The target is a bacterial IrrE N-terminal-like domain-containing protein.

Target sequence: MYSHLEDYIYELYTKIGITKPSDMDMYLIAKLLGVVISYRKRPFRTEKEIVIDKGTIRSEWMMFGHEICHYLRHVGIQLAMNKLFIDLQEYQADYFSYHFCVPTFMLDKLEINCAEDIIKHFDVDYEFALRRLEMYENKQYTRSVSF

Starting binder: MSEVEKFKEIIFMLLEAVVEKTGKGEEEYKEIKEAFEDVDEISEELQELLVKVLVFLDALGFGDVGMELLEALANDEKSKEEIKEELKEILNSQ

This is the structural model for those sequences.
Amino acid sequence: MYSHLEDYIYELYTKIGITKPSDMDMYLIAKLLGVVISYRKRPFRTEKEIVIDKGTIRSEWMMFGHEICHYLRHVGIQLAMNKLFIDLQEYQADYFSYHFCVPTFMLDKLEINCAEDIIKHFDVDYEFALRRLEMYENKQYTRSVSF
Amino acid sequence: MSEVEKFKEIIFMLLEAVVEKTGKGEEEYKEIKEAFEDVDEISEELQELLVKVLVFLDALGFGDVGMELLEALANDEKSKEEIKEELKEILNSQ
């Protein structure tokens, strides 16, 4: 059974026609979600602009996954427009990025045994893949230990 | 009354349930609970403790439950009791 986040990611991607790792292109996904990627901060920010640092394909994809969360989700506590809760919003966005960049429903269709198998199919680095694998395996173990 | 006291009740219920379910993390839970003793207002200290709660849940394999907690604490339409019941249901569905 998928969590609410996993269901959200599944519905988001399938609605825009992204169903397998080879479909995943950052610029295509950004276009389909109605956002513009920018590599520099501007004095007059547009509402649909996602700013990331220029880097490798993998680094940009992971940053995009983090930043897109702020666009797609209302993040934070009901007092969260208060600057004091920025760290919670960043934690949530980071957690979101693991599922956005490496969706559970795509992992379910692949033979995943190690972090290298994730890196093979998805544009993420080793540390990211190792953490994502841990999340994925923990969910499979939890399901097998029924209560 | 106090928004922070509402947060504490929800958080402690959830952490206690996770510790009971897993048999793990009792020492970390006690440390978190002690750290909350002097917190009674919205503050940077409260934010740091909330992040620590999310990290704790994630380390035990309940990162998804942690995200549900965060959404629930942000909700101003549901009662404390409704939130507690929903989080218990989510936890038990794991």

All structures here are computed, and every gain, loss or tie in binding is a prediction rather than a measurement.

## Mutant 1

In the starting baseline, binder Leu54 contacts the target's Tyr91, while binder Asp64 hydrogen-bonds to Ser3 and Tyr95 and pairs with Lys139. Do L54D and D64M together strengthen or weaken the complex?

Prediction: They weaken it greatly, leaving no reliable pose. Putting charge against an aromatic ring and removing a polar anchor could each be costly.

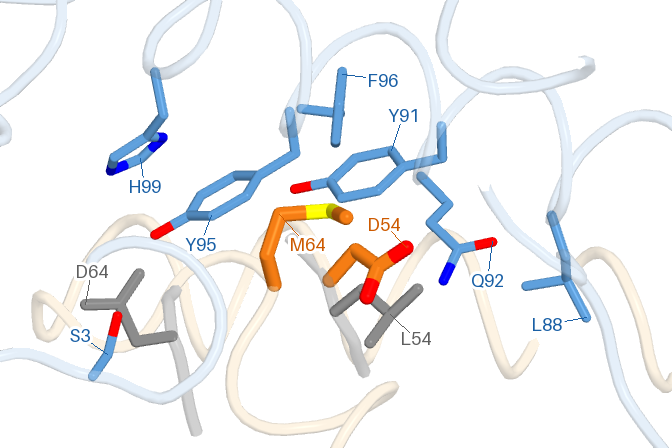
L54D and D64M overlaid on the baseline's pose near target Ser3, Tyr91 and Tyr95, with old side chains gray, new ones orange and target residues blue. Throughout, dashed lines are the polar contacts of just the one model drawn; the description keeps to bonds found in a majority of the models.

## Mutant 2

Binder Glu3 has no steady contact, Gly63 grazes target Tyr95, Glu68 hydrogen-bonds to His4, and Ala74 rests on Gly76 and Ile77. Does a mutant with E3Y, G63Y, E68L and A74H retain, exceed or fall short of the baseline's binding?

Prediction: It falls far short, with no dependable placement. Rings may crowd positions 63 and 74, and leucine's side chain cannot hydrogen-bond to His4.

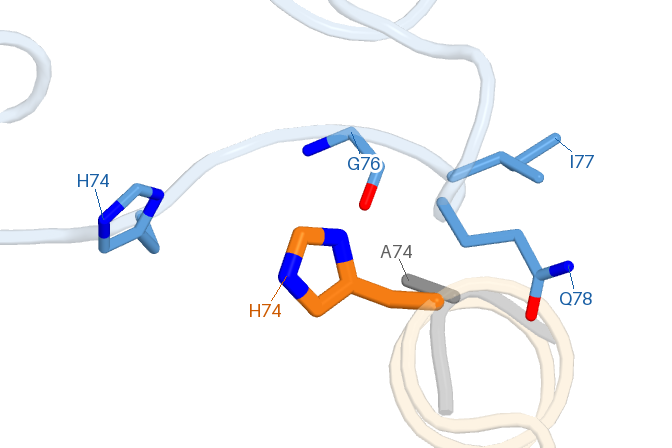
A74H overlaid on the baseline's pose beside target Gly76, Ile77 and Gln78.

## Mutant 3

On binder helix 3, Gln47 hydrogen-bonds to the target backbone from Leu84 to Asp87, and Leu50 touches Leu88. Do Q47Y and L50M leave binding unchanged?

Prediction: No, binding goes up, and both edits are kept. The pose shifts: Tyr47 lies against target Leu84, Asp87 and Leu88, Met50 reaches Leu84 as well as Leu88, and binder Phe7 meets Phe85. Covering this greasy patch may outweigh the lost hydrogen bonds.

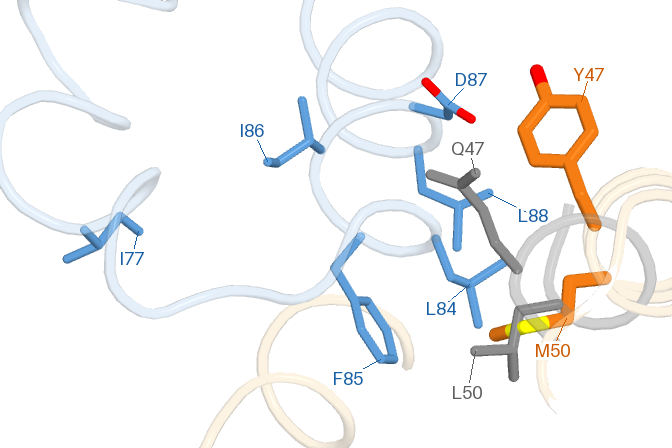
Q47Y and L50M with target Leu84, Phe85, Asp87 and Leu88.

## Mutant 4

Binder Tyr47 sits on the target's Leu84 patch, Phe62 touches Thr142, Glu68 bonds to His4, and Ala74 now meets Phe85. Which word fits binding with Y47V, F62Y, E68D and A74G: stronger or weaker?

Prediction: Stronger, so this becomes the baseline. Val47 nestles against target Leu84, Phe85 and Leu88, Asp68 keeps the His4 bond, and binder Asp64 gains one to His99. Tyr62 has no steady contact, and Gly74 skims the loop around Gln78. Smaller side chains may allow closer seating, though no edit can be singled out.

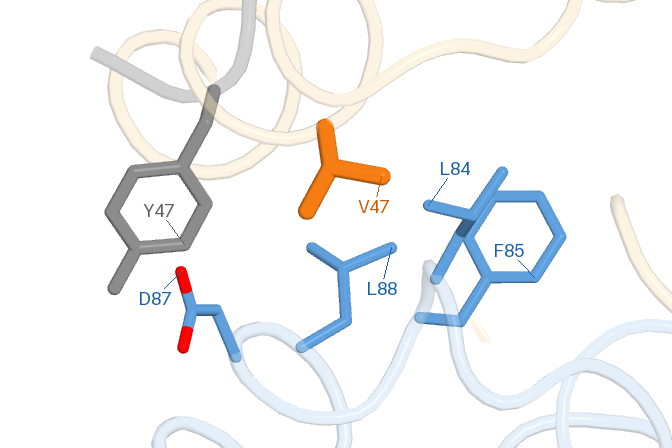
Y47V with target Leu84, Phe85, Asp87 and Leu88.

## Mutant 5

Glu3, on binder helix 1, brushes target Gln78, while Val51 contacts Asp87, Leu88 and Tyr91. Were the binder to carry E3L and V51L, how would it fare?

Prediction: Likely better than the baseline, and both edits carry forward. Leu3 settles against target Gln78, Leu51 keeps valine's partners, and binder Leu73 and Asn75 gain backbone hydrogen bonds to Gln78. A better seated edge of the interface may explain the gain.

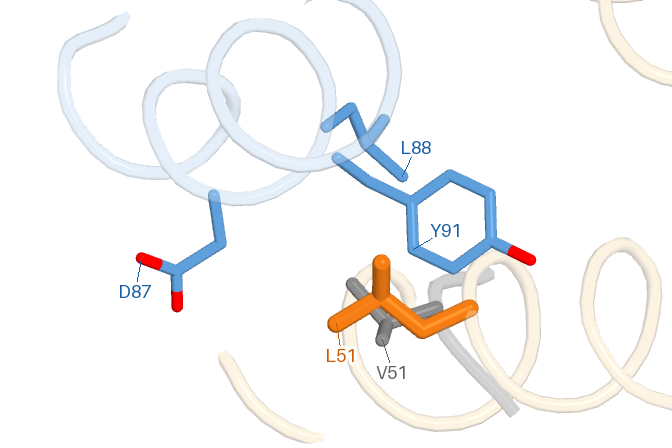
V51L with target Asp87, Leu88 and Tyr91.

## Mutant 6

Binder Leu51 lies on target Asp87, Leu88 and Tyr91, and Asp58 grazes Tyr91. Asp64 bonds to Ser3, Tyr95, His99 and Lys139, and Gly74 bonds backbone to backbone with Gln78. What is the effect of L51Y, D58M, D64H and G74W?

Prediction: Very unfavourable; no convincing complex forms. Histidine gives up the negative charge facing Lys139, and large rings at 51 and 74 may not fit.

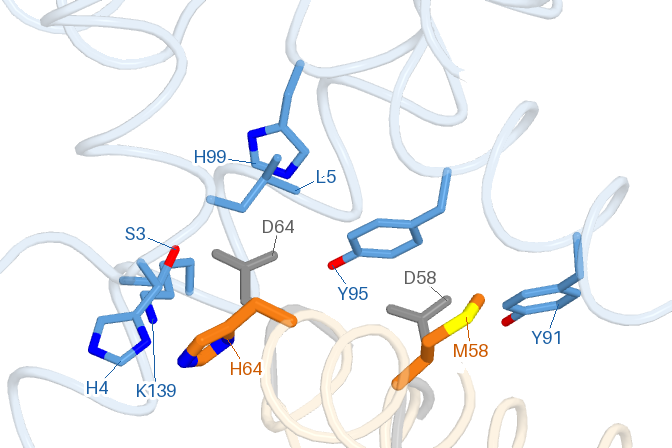
D64H and D58M overlaid on the baseline's pose near target Ser3, Tyr91, Tyr95, His99 and Lys139.

## Mutant 7

Binder Leu54 rests on target Tyr91, and Gly63 lightly touches Tyr95. Do L54V and G63M strengthen or weaken the complex?

Prediction: They weaken it sharply, and the pose becomes uncertain. Valine may be too short to cover Tyr91, or position 63 may lack room for a long side chain.

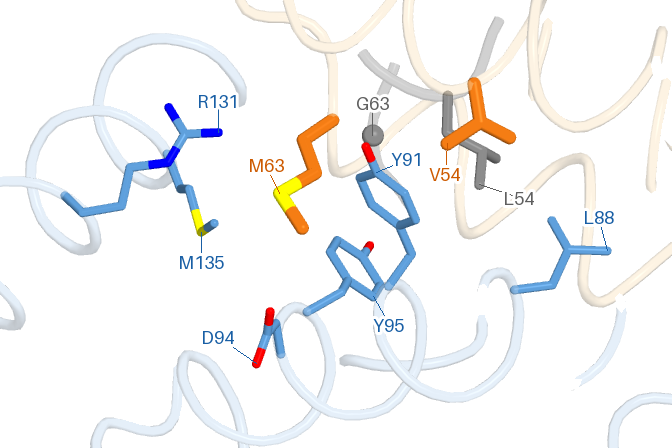
G63M and L54V with target Leu88, Tyr91 and Tyr95.

## Mutant 8

In the binder's loops, Ile42 contacts target Leu84 and Phe85, and Asp76 contacts Ile77 and Gln78. Do I42V and D76P retain, exceed or fall short of the baseline's binding?

Prediction: They roughly retain it, and the baseline stands. Val42 keeps both partners and Pro76 keeps Gln78, while binder Leu3, Phe7 and Val47 lose touch with Gln78, Phe85 and Leu88, respectively. Valine, branched and nonpolar like isoleucine, seems an adequate substitute.

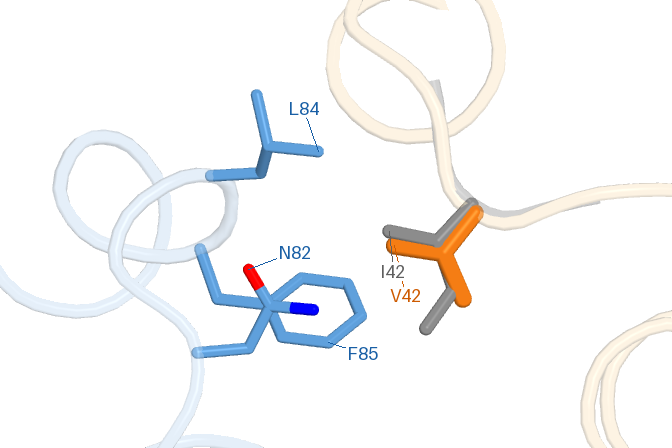
I42V with target Asn82, Leu84 and Phe85.

## Mutant 9

Binder Val47 sits among target Leu84, Phe85 and Leu88, and Asp68 hydrogen-bonds to His4. Do V47L and D68R leave binding unchanged?

Prediction: No, binding drops steeply, without a trustworthy pose. Position 47 has accommodated tyrosine, so size alone is a poor explanation. Replacing the acid beside His4 with a long, positive arginine is the likelier cause.

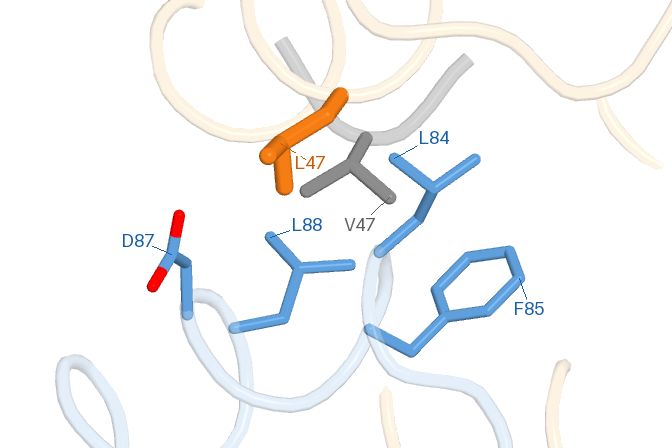
V47L with target Leu84, Phe85, Asp87 and Leu88.

## Mutant 10

Binder Ile42 leans on target Leu84 and Phe85, while Asp58 only skims Tyr91, Tyr95 and Asn138. With I42L and D58V, is binding stronger or weaker?

Prediction: Much weaker, with no settled pose. The contacts do not readily explain this. Position 42 may prefer the branching shared by isoleucine and valine, or valine may suit helix 3 poorly.

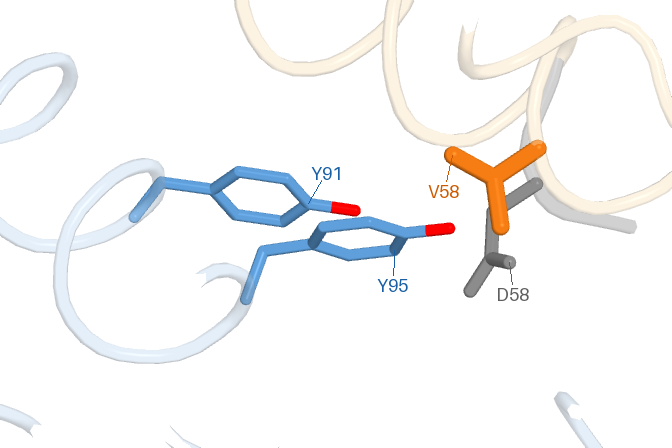
D58V overlaid on the baseline's pose beside target Tyr91 and Tyr95.

## Mutant 11

Binder Phe7 and Leu46 both touch target Phe85, with Phe7 also reaching Leu79. Leu51 spans Asp87, Leu88 and Tyr91, and Gly74 bonds to the Gln78 backbone. How would the binder fare with F7I, L46Y, L51Q and G74A?

Prediction: Likely worse than the baseline. Ile7 and Tyr46 make no steady contact, Gln51 keeps only Tyr91, and binder residues 74 and 75 lose their bonds to Gln78. Thinner cover over Phe85 and a loosened loop probably both contribute.

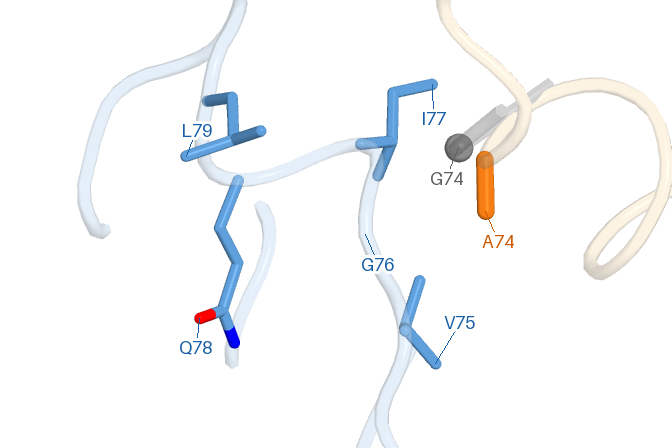
G74A beside the target stretch from Val75 to Leu79.

## Mutant 12

Binder Ile42 meets target Leu84 and Phe85, and Leu51 meets Asp87, Leu88 and Tyr91. How do I42V and L51T affect binding?

Prediction: The effect is about neutral, so the baseline stays. Val42 again keeps its partners, Thr51 touches only Tyr91, and binder Leu3 leaves Gln78. Neither leucine's full reach at 51 nor the Leu3 contact appears essential.

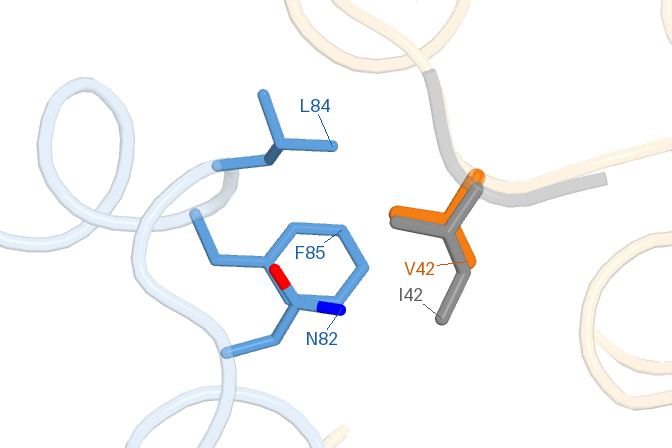
I42V beside target Asn82, Leu84 and Phe85.

## Mutant 13

Binder Leu46 contacts target Phe85, Leu54 contacts Tyr91, Glu71 forms a salt bridge with Arg73, and Ile90 touches His4. Do L46V, L54N, E71R and I90L strengthen or weaken the complex?

Prediction: They weaken it severely, and no credible pose emerges. Arg71 would face another positive charge, and asparagine would make a poor nonpolar partner for Tyr91, though neither is tested alone.

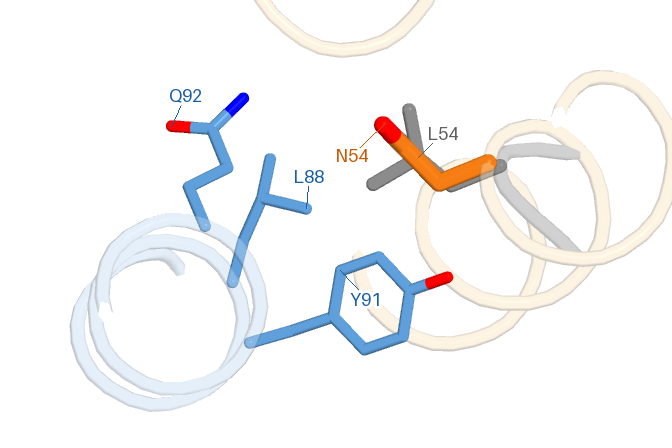
L54N with target Leu88, Tyr91 and Gln92.

## Mutant 14

Binder Ser43, in a loop, grazes target Leu84, while Leu70 on helix 4 fits against Leu88 and Gln92. Do S43I and L70Y retain, exceed or fall short of the baseline's binding?

Prediction: They fall far short. Ile43 contacts target Leu84 and Phe85, and Tyr70 adds Val75, but binder Phe7 and Ile42 lose Phe85 and Leu3 loses Gln78. The added bulk may displace better packing than it supplies.

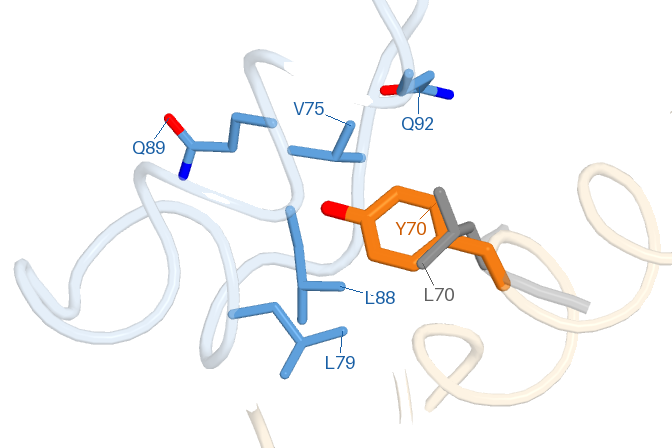
L70Y with target Val75, Leu79, Leu88 and Gln92.

## Mutant 15

Binder Gly61 skims target Asn138, Lys139 and Thr142. Asp68 hydrogen-bonds to His4, Asn75 to Gln78 through the backbone, and Gln94 to Lys139. Do G61Y, D68M, N75T and Q94H leave binding unchanged?

Prediction: No, binding goes far down, and the binder cannot be placed reliably. Methionine removes the acid at His4, and tyrosine may strain a loop that relies on glycine's flexibility.

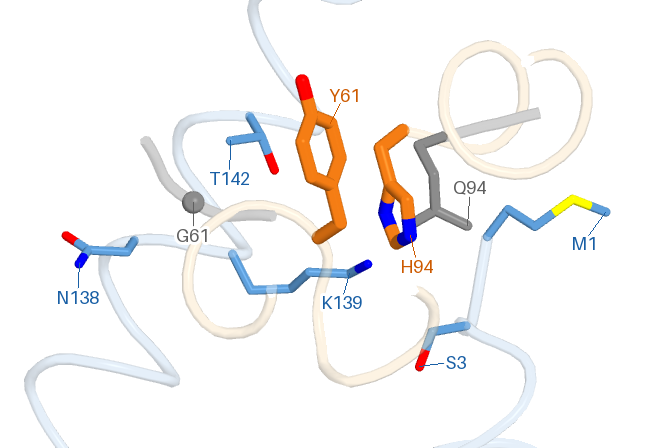
Q94H and G61Y overlaid on the baseline's pose near target Asn138, Lys139 and Thr142.

## What the predictions favor

The best design is mutant 5, predicted to bind far better than the start, with a confidently modelled interface. Its net edits are E3L, F62Y, E68D, A74G and, on helix 3, Q47V, L50M and V51L.

Final binder: MSLVEKFKEIIFMLLEAVVEKTGKGEEEYKEIKEAFEDVDEISEELVELMLKVLVFLDALGYGDVGMDLLEALGNDEKSKEEIKEELKEILNSQ

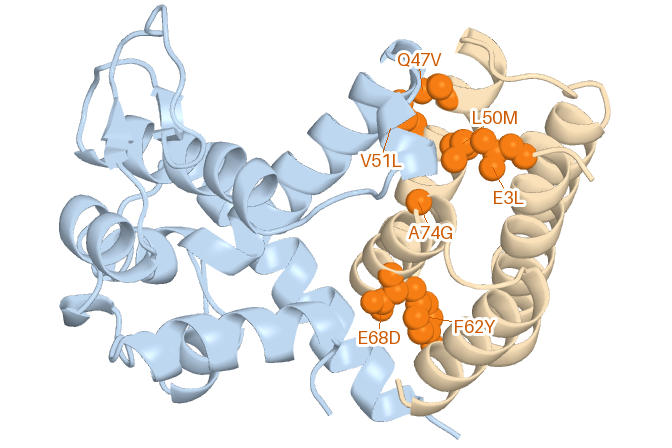
The final complex, with the target pale blue, the binder pale orange and side chains that differ from the start as orange spheres.

The predictions favor nonpolar cover over the target's Leu84, Phe85, Leu88 and Tyr91. The binder supplies it with Phe7, isoleucine or valine at 42, Leu46, Val47, Met50, Leu54, Val55, Met67 and Leu70. Position 51 takes leucine but tolerates threonine.

Beside this patch, they favor acids on binder helix 4: Asp64 for target Ser3, Tyr95, His99 and Lys139, Asp68 for His4, and Glu71 for Arg73. Glycine at binder position 74 suits the close backbone approach to target Gln78.

They disfavor removing or reversing those charges, shortening binder Leu54 or making it polar, replacing Asp58 with a nonpolar residue, and adding bulk at 43, 61, 63, 70 or 74. Every mutant combines edits, so each of these preferences is an inference.